# Side-chain changes in a minibinder against RNA polymerase subunit sigma-24

Target, sigma-24 from Verrucomicrobiota (possibly a single domain): MPLTEKEILRFLMQSRERISAAAWLMVKDAHVAEDIFQNTVLKAVTKDVSFDAEAALFSWAFITTRRDSLNWIRKHRRESVGIDEEILTLIHQDWQNDHLNPKGNRFEVLRDCMEELPQKSEKILHLRYFEGLSCGEIADSICITLDAVYKRLSRIQNSLRKCVELKMELGGNQ

Starting 69-residue minibinder: MTEEERKIFRELVKEFDKQMKKLFNAKDEALKQASPEMRKAILKIFRRLGFQVFAKFEAKMDKKLGNNQ

Co-folded model of the target and the binder:
């Protein structure tokens, strides 16, 4: 059965920050980004558009947000979209993946598992994911060999895989 | 780990490094322009994207280096 108007409004309003921020990445103007969000909500409930599932709604919302951002940029003679197309593609995929799996707390489970890692292991992951260092740069930063970095990463990834598999099994068991 | 498995691992890490650098550069550029109110939302977006890239890397590792790791 299609989503009801009440469900559409609830899902989009719960995602206001996320949708507005995605628009902001393109237009670099907070007031414009909020207007784009409000127009996306309005279009979702006033156009003859229906959605079979939450994932369809959010894919449509991303496409609509991007289109309205591009139109605003062209209307106001801005030079270009404020963010790379490759990053927009990743954001679109994130929105789709987040809503395709209703038990899709894999992201949250992975985060929990990373927090359970030994301090030295978490530091290496932090350097990679939050500071953007390559393996060579990590090796230089903490004064170990590149091969030692690869070895540690392999062990960390194996530990994370096992942790995620266990928590996803237990989560299904609640 | 065999020599061939080490080679595959290093190639996957190289691809992963390239993707993470693109994310970090985009985040850094966005934060230069972000207002205080927008900054928190931007960091949340890029944190999610980083974890998604890592999750895809983990899936490739599992698929290509296999089974009893």
């Amino acid at each position: 059965m299609p989503l009801t108007e009440k469900e559409i409004l609830r899902f989009l309003m719960q995602s206001r920050e996320r949708i507005s921020a995605a628009a902001w990445l393109m237009v670099k103007d907070a007031h414009v980004a909020e207007d784009i969000f409000q127009n996306t909500v309005l279009k979702a409930v006033t156009k003859d558009v229906s959605f079979d599932a939450e994932a369809a709604l959010f894919s449509w919302a991303f496409i609509t947000t991007r289109r309205d951002s591009l139109n605003w940029i062209r209307k106001h003679r801005r030079e270009s979209v404020g963010i790379d197309e490759e990053i927009l593609t990743l954001i679109h995929q994130d929105w789709q993946n987040d809503h395709l799996n209703p038990k899709g707390n894999r992201f949250e489970v992975l985060r929990d598992c990373m927090e359970e890692l030994p301090q030295k292991s978490e530091k290496i992951l932090h350097l990679r994911y939050f500071e953007g260092l390559s393996c060579g740069e990590i090796a230089d930063s903490i004064c170990i060999t590149l091969d030692a970095v690869y070895k540690r990463l392999s062990r960390i990834q194996n530990s994370l895989r096992k942790c995620v598999e266990l928590k996803m099994e237990l989560g299904g068991n609640q | 780990m065999t020599e061939e498995e080490r080679k595959i691992f290093r190639e996957l890490v190289k691809e992963f490094d390239k993707q993470m650098k693109k994310l970090f550069n985009a985040k850094d550029e966005a934060l230069k322009q972000a207002s205080p109110e927008m900054r928190k939302a931007i960091l949340k977006i890029f944190r999610r994207l980083g974890f998604q890239v890592f999750a895809k890397f983990e899936a490739k590792m599992d698929k290509k280096l296999g089974n009893n790791q």

The site was largely helical, with nonpolar target residues such as Trp24, Ile87, Phe107 and Tyr129 lying among charged ones such as Asp94 and Arg161. The binder met it with two helices and their connecting loop. All structures and binding effects were computed from modelled interfaces, not measured. Below, changed residues are the binder's and their contact partners are the target's.

## Round 1

Gly50→Ala + Phe51→Glu altered helix 2, where Gly50 had no stable partner and Phe51 rested against Phe107, Arg111, Met114 and Phe130. The complex was predicted to form far less readily. No reliable pose emerged, plausibly because a carboxylate suits this mostly nonpolar pocket poorly.

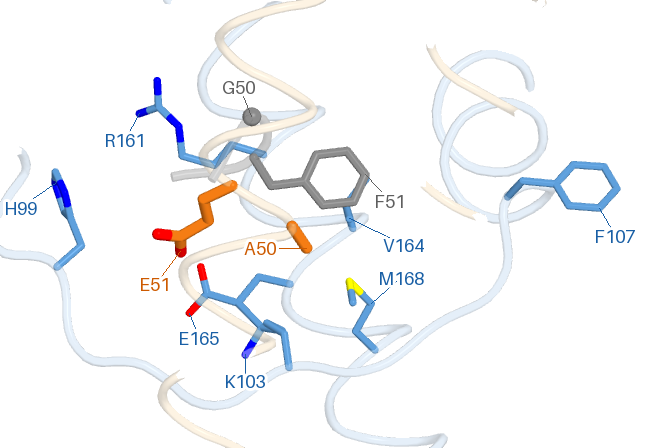
Gly50→Ala + Phe51→Glu with target Phe107, Arg161 and Val164; old side chains are gray, new ones orange and target residues blue. Throughout, dashed lines are the polar contacts of just the one model drawn; only those that persist from model to model count as bonds in the text.

## Round 2

Arg48→Leu + Gln52→Lys also lay in helix 2. Arg48, although near Arg18, formed salt bridges with Asp94 and Asp98; Gln52 grazed Asp94, Asn97 and Phe107. Predicted binding fell sharply. The variant could not be placed with confidence, perhaps because leucine cannot pair with aspartates.

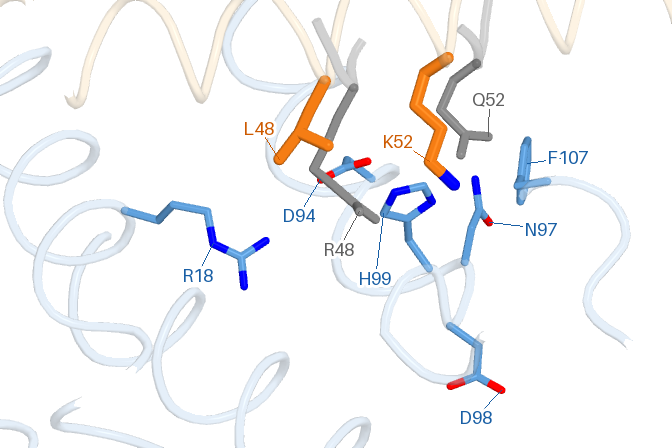
Arg48→Leu + Gln52→Lys with target Arg18, Asp94, Asp98 and Phe107.

## Round 3

Ile45→Asn + Leu49→Glu replaced helix 2 residues that together covered Ala21, Leu25, Leu90 and Ile91. The expected effect on affinity was strongly detrimental. The pose became uncertain; burying polar groups against this aliphatic patch probably cost hydration without supplying hydrogen-bond partners.

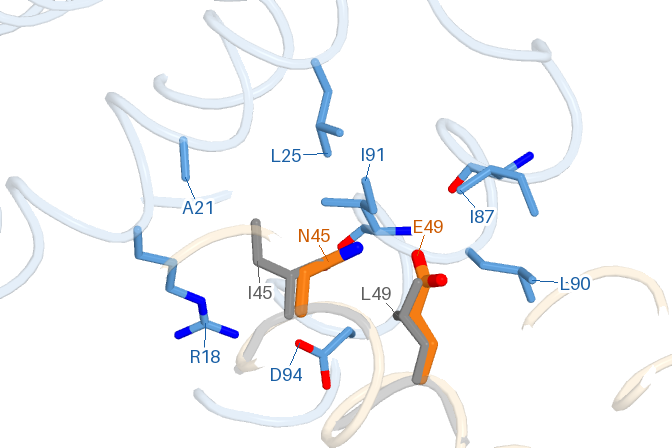
Ile45→Asn + Leu49→Glu, overlaid on the earlier pose, with target Ala21, Leu25, Leu90 and Ile91.

## Round 4

In Glu58→Ile + Asn67→Gly, the helix 2 glutamate had brushed Gln157 and Arg161, while Asn67, in the tail, had no regular contact. The complex was predicted to form more readily, and this variant became the working design. Ile58 packed against Gln157, and Gly67 lightly touched Arg161. Nonpolar packing or a more flexible tail could have been responsible.

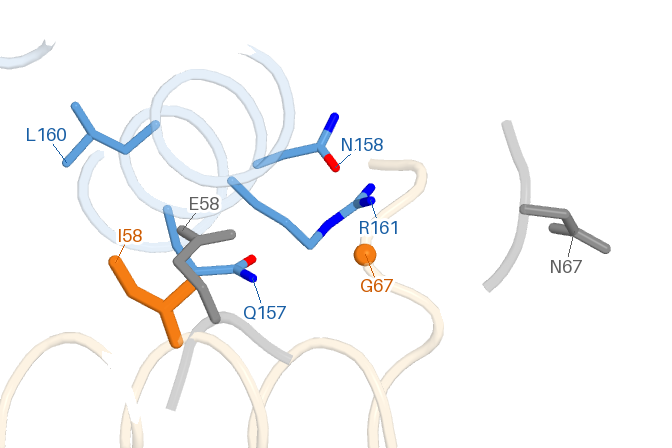
Glu58→Ile + Asn67→Gly with target Gln157, Leu160 and Arg161.

## Round 5

Arg48→Glu + Leu49→His changed the partner of Asp94 and Asp98 and its neighbour on Leu90 and Ile91. Modelled binding dropped far below that of the working design. No dependable pose remained. Glutamate would be expected to repel the aspartates, and histidine to fit the aliphatic surface poorly.

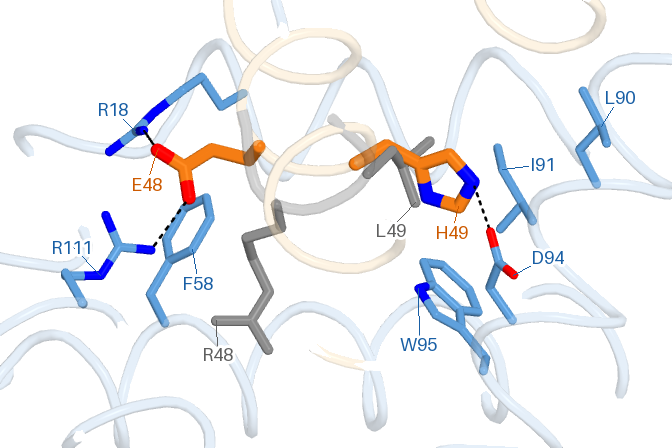
Arg48→Glu + Leu49→His with target Arg18, Leu90, Ile91 and Asp94.

## Round 6

Arg10→Tyr + Arg48→Leu combined a helix 1 position that no longer had a steady partner with the arginine bridging Asp94 and Asp98. The predicted effect on affinity was severely detrimental. Placement was again uncertain, and Leu48, shared with round 2, was the likelier cause.

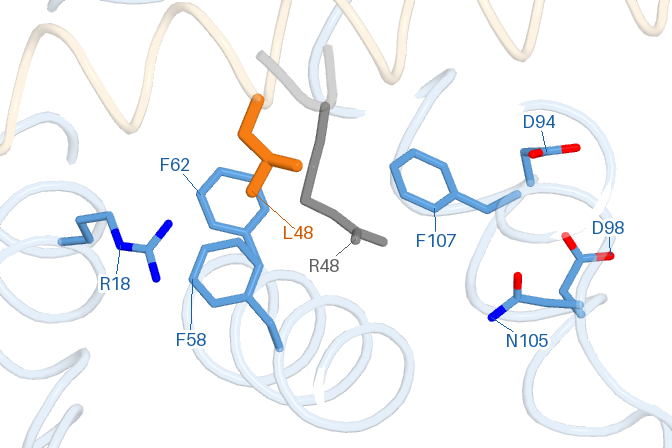
Arg48→Leu with target Arg18, Asp94 and Asp98.

## Round 7

Phe9→Tyr + Ala30→Met lay in helix 1. Phe9 had no persistent contact in the working design, and Ala30 skimmed Trp24 and Leu25. The complex was expected to form much less readily. Yet Tyr9 hydrogen-bonded to Gln157, and Met30 packed against Ala21, Trp24 and Leu25. Binder Ala26 and Gln33 lost packing on Ile87 and Trp24, respectively, so the added bulk may have displaced the helix.

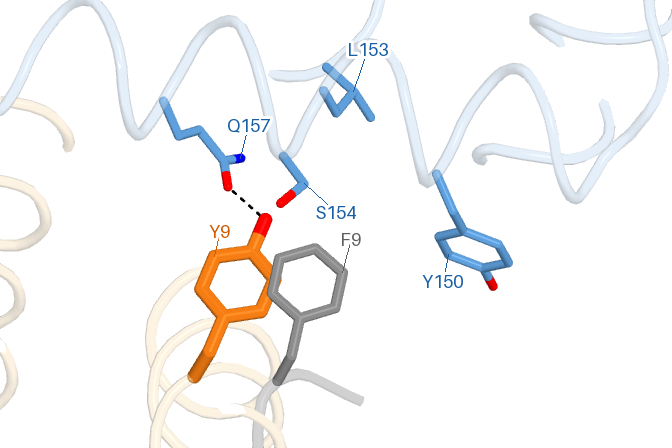
Phe9→Tyr with target Tyr150, Ser154 and Gln157.

## Round 8

Phe9→Gln + Arg48→Phe replaced the same unengaged phenylalanine and the arginine paired with Asp94 and Asp98. Predicted binding went down. Gln9 hydrogen-bonded to Ser154, Gln157 and Asn158, and Phe48 met the target's Phe58, but these gains apparently did not repay the lost salt bridges.

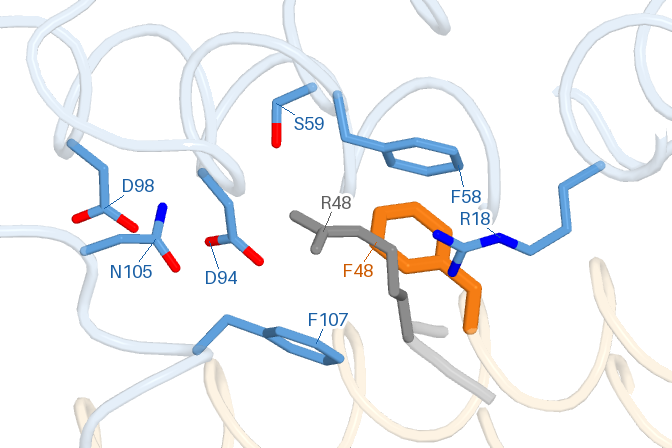
Arg48→Phe with target Phe58, Asp94 and Asp98.

## Round 9

Ala34→Phe + Ile58→Pro changed a loop residue lying on Trp24 and the helix 2 residue against Gln157. The computed effect on affinity was highly detrimental. No credible pose was found. Proline probably disrupted the helix, and phenylalanine may have crowded Trp24.

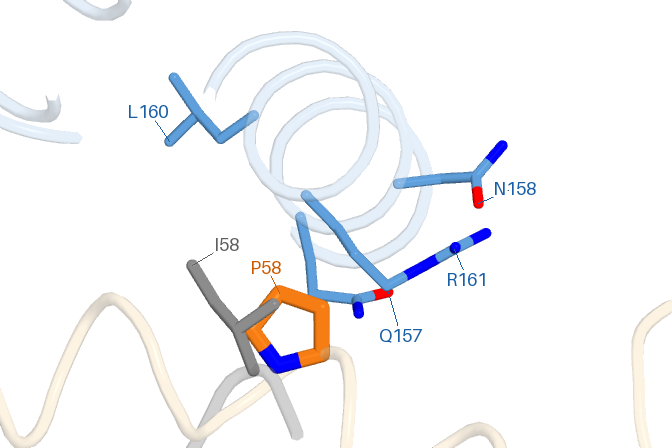
Ile58→Pro, overlaid on the earlier pose, with target Gln157, Leu160 and Arg161.

## Round 10

Ala30→Phe + Lys56→Arg altered the alanine bordering Trp24 and Leu25 and a helix 2 lysine hydrogen-bonded to Gln93. The complex was predicted to assemble far less readily. Its geometry was unresolved. Since arginine retains lysine's charge, bulk at position 30 was the stronger suspect, consistent with round 7.

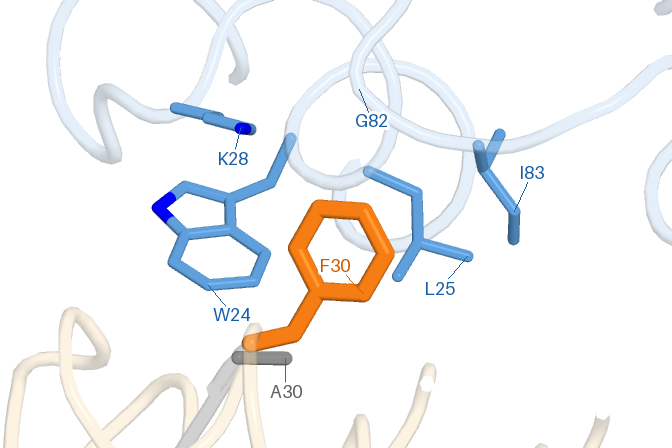
Ala30→Phe with target Trp24, Leu25 and Lys28.

## Round 11

Phe9→Lys + Asp17→Leu changed two helix 1 residues, of which only Asp17 had a steady partner, Arg128. Binding was predicted to decline steeply. The model gave no trustworthy pose, possibly because leucine could not maintain that salt bridge.

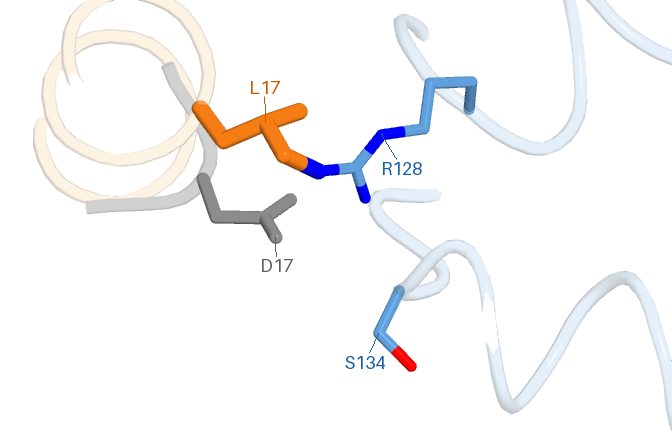
Asp17→Leu with target Arg128 and Ser134.

## Round 12

Phe16→Ala + Arg48→His replaced a helix 1 ring resting on Tyr129 and the arginine facing Asp94 and Asp98. The expected effect on affinity was markedly detrimental. Ala16 only grazed Arg128 and Tyr129, while His48 hydrogen-bonded to Asp94 without forming salt bridges. Both lost packing and lost charge probably contributed.

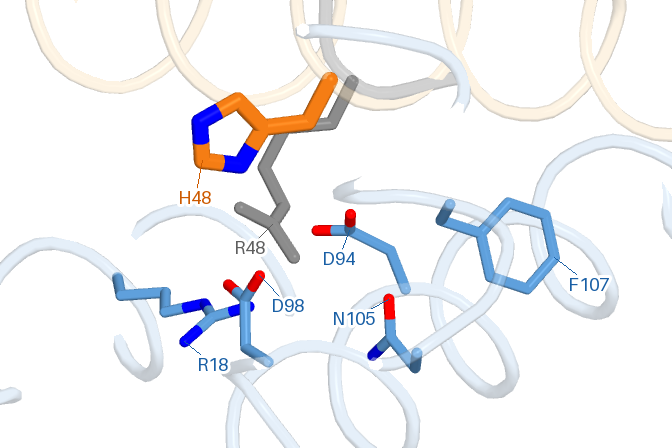
Arg48→His with target Arg18, Asp94 and Asp98.

## Round 13

Met38→Gln + Ile58→Glu altered helix 2 residues lying on Ala21 and Trp24, and on Gln157, respectively. The modelled complex formed much less readily. No pose was well supported. Because the starting design had docked with Glu58, a polar amide against Trp24 probably added to the cost of that reversion.

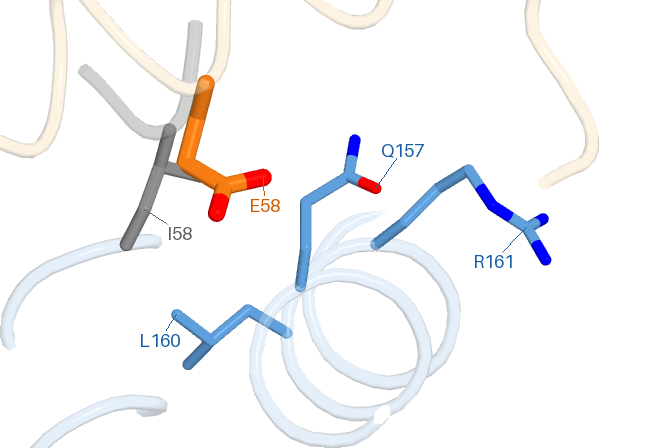
Ile58→Glu with target Gln157, Leu160 and Arg161.

## Round 14

In Lys22→Glu + Gln33→Asn, both in helix 1, the lysine had paired with Glu86 and the glutamine had lain against Trp24 and Lys28. Predicted binding went down substantially. The pose was indeterminate. Charge reversal probably repelled Glu86, and asparagine may have lacked reach.

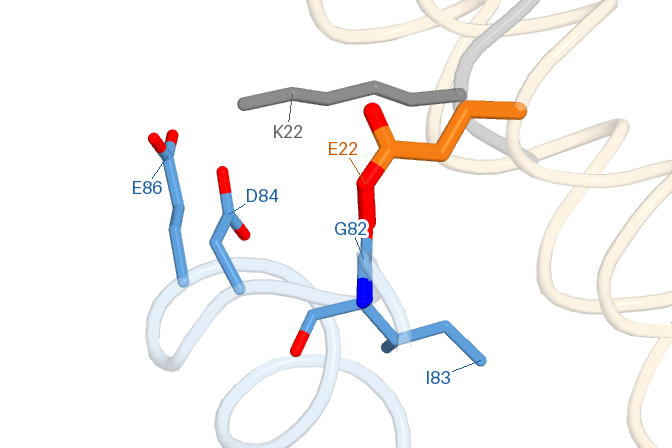
Lys22→Glu with target Ile83, Asp84 and Glu86.

## Round 15

Ala34→Gly + Phe54→Glu changed the loop contact with Trp24 and a helix 2 ring nestled among Leu110, Leu125, Tyr129 and Leu160. The computed effect on affinity was strongly detrimental. The binder could not be positioned reliably, most plausibly because a charge had replaced the ring in a hydrophobic pocket.

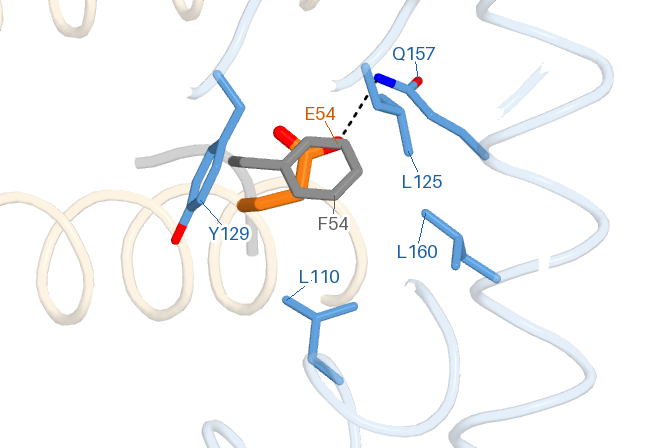
Phe54→Glu with target Leu110, Leu125, Tyr129 and Leu160.

## Round 16

Phe16→Leu + Asp62→Val replaced the ring on Tyr129 and a helix 2 aspartate salt-bridged to Arg161. The complex was predicted to form more readily, making this the working design. Leu16 kept the Tyr129 packing, Val62 lay against Arg161 and Val164, and binder Leu65 also reached Arg161. Broader nonpolar contact may have outweighed an exposed salt bridge, although neither change was tested alone.

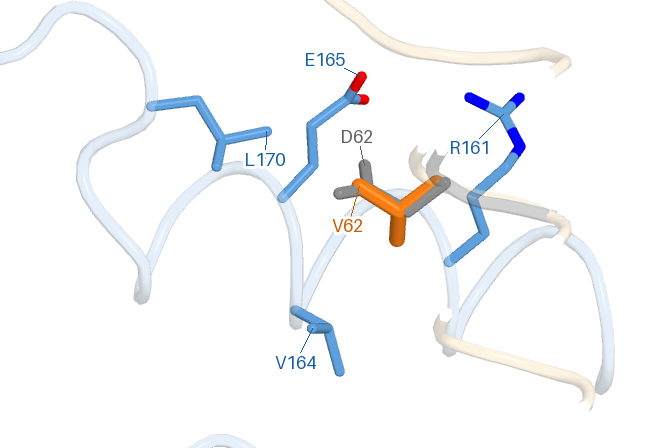
Asp62→Val, with the old binder overlaid on the new pose, beside target Arg161, Val164 and Glu165.

## Round 17

Ser35→Pro + Met38→Leu changed a loop serine without a regular partner and the methionine on Ala21 and Trp24. Predicted binding stayed roughly flat, and the working design was retained. Pro35 met Trp24 and the target's Ala30, while Leu38 kept methionine's contacts and added Ser20. Binder Gln33 lost Lys28, so gains and losses may have cancelled.

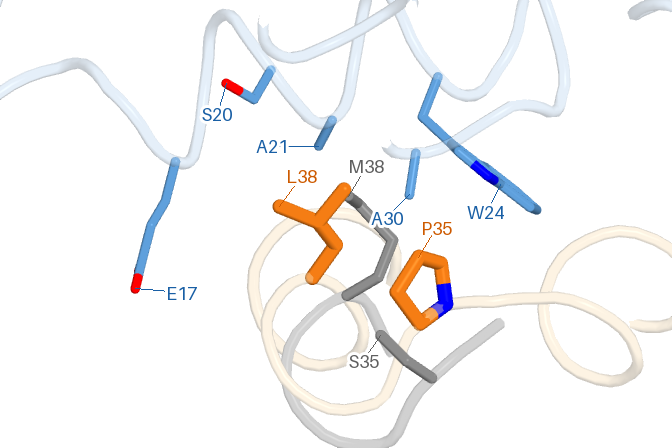
Ser35→Pro + Met38→Leu with target Ser20, Ala21, Trp24 and Ala30.

## What the predictions favor

The best design came from round 16 and carried Phe16→Leu + Glu58→Ile + Asp62→Val + Asn67→Gly. It was predicted to bind better than the start, with a confidently modelled interface.

Final sequence: MTEEERKIFRELVKELDKQMKKLFNAKDEALKQASPEMRKAILKIFRRLGFQVFAKFIAKMVKKLGGNQ

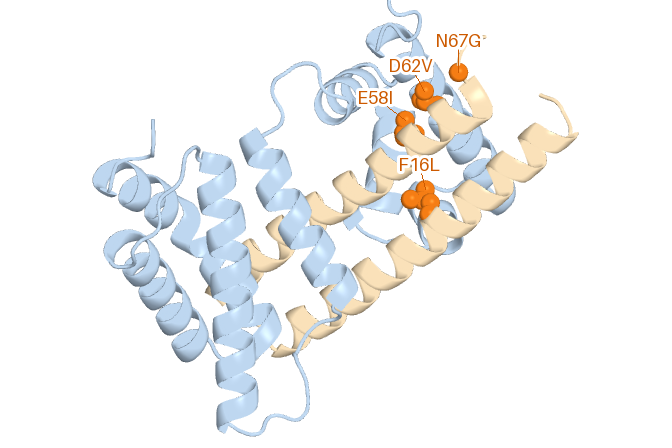
The final complex, with the target pale blue, the binder pale orange and side chains differing from the start as orange spheres.

Because changes came in pairs, these positional preferences are inferences. The predictions favor a hydrophobic face on helix 2: binder Phe51 and Phe54 in the pockets around target Phe107 and Tyr129, and binder Ile45 and Leu49 on the target's Leu25, Leu90 and Ile91 patch. They also favor aliphatic residues at binder positions 58 and 62, both of which reached target Val164 in the final model, leucine at 16, and methionine or leucine at 38.

Among charged contacts, the best supported was binder Arg48 with target Asp94 and Asp98, since every variant replacing it fared worse. Binder Asp17 and Lys22, opposite target Arg128 and Glu86, also appear worth keeping. The predictions disfavor polar groups in the hydrophobic patches, proline within helix 2, and bulky residues at binder positions 30 and 34 beside target Trp24.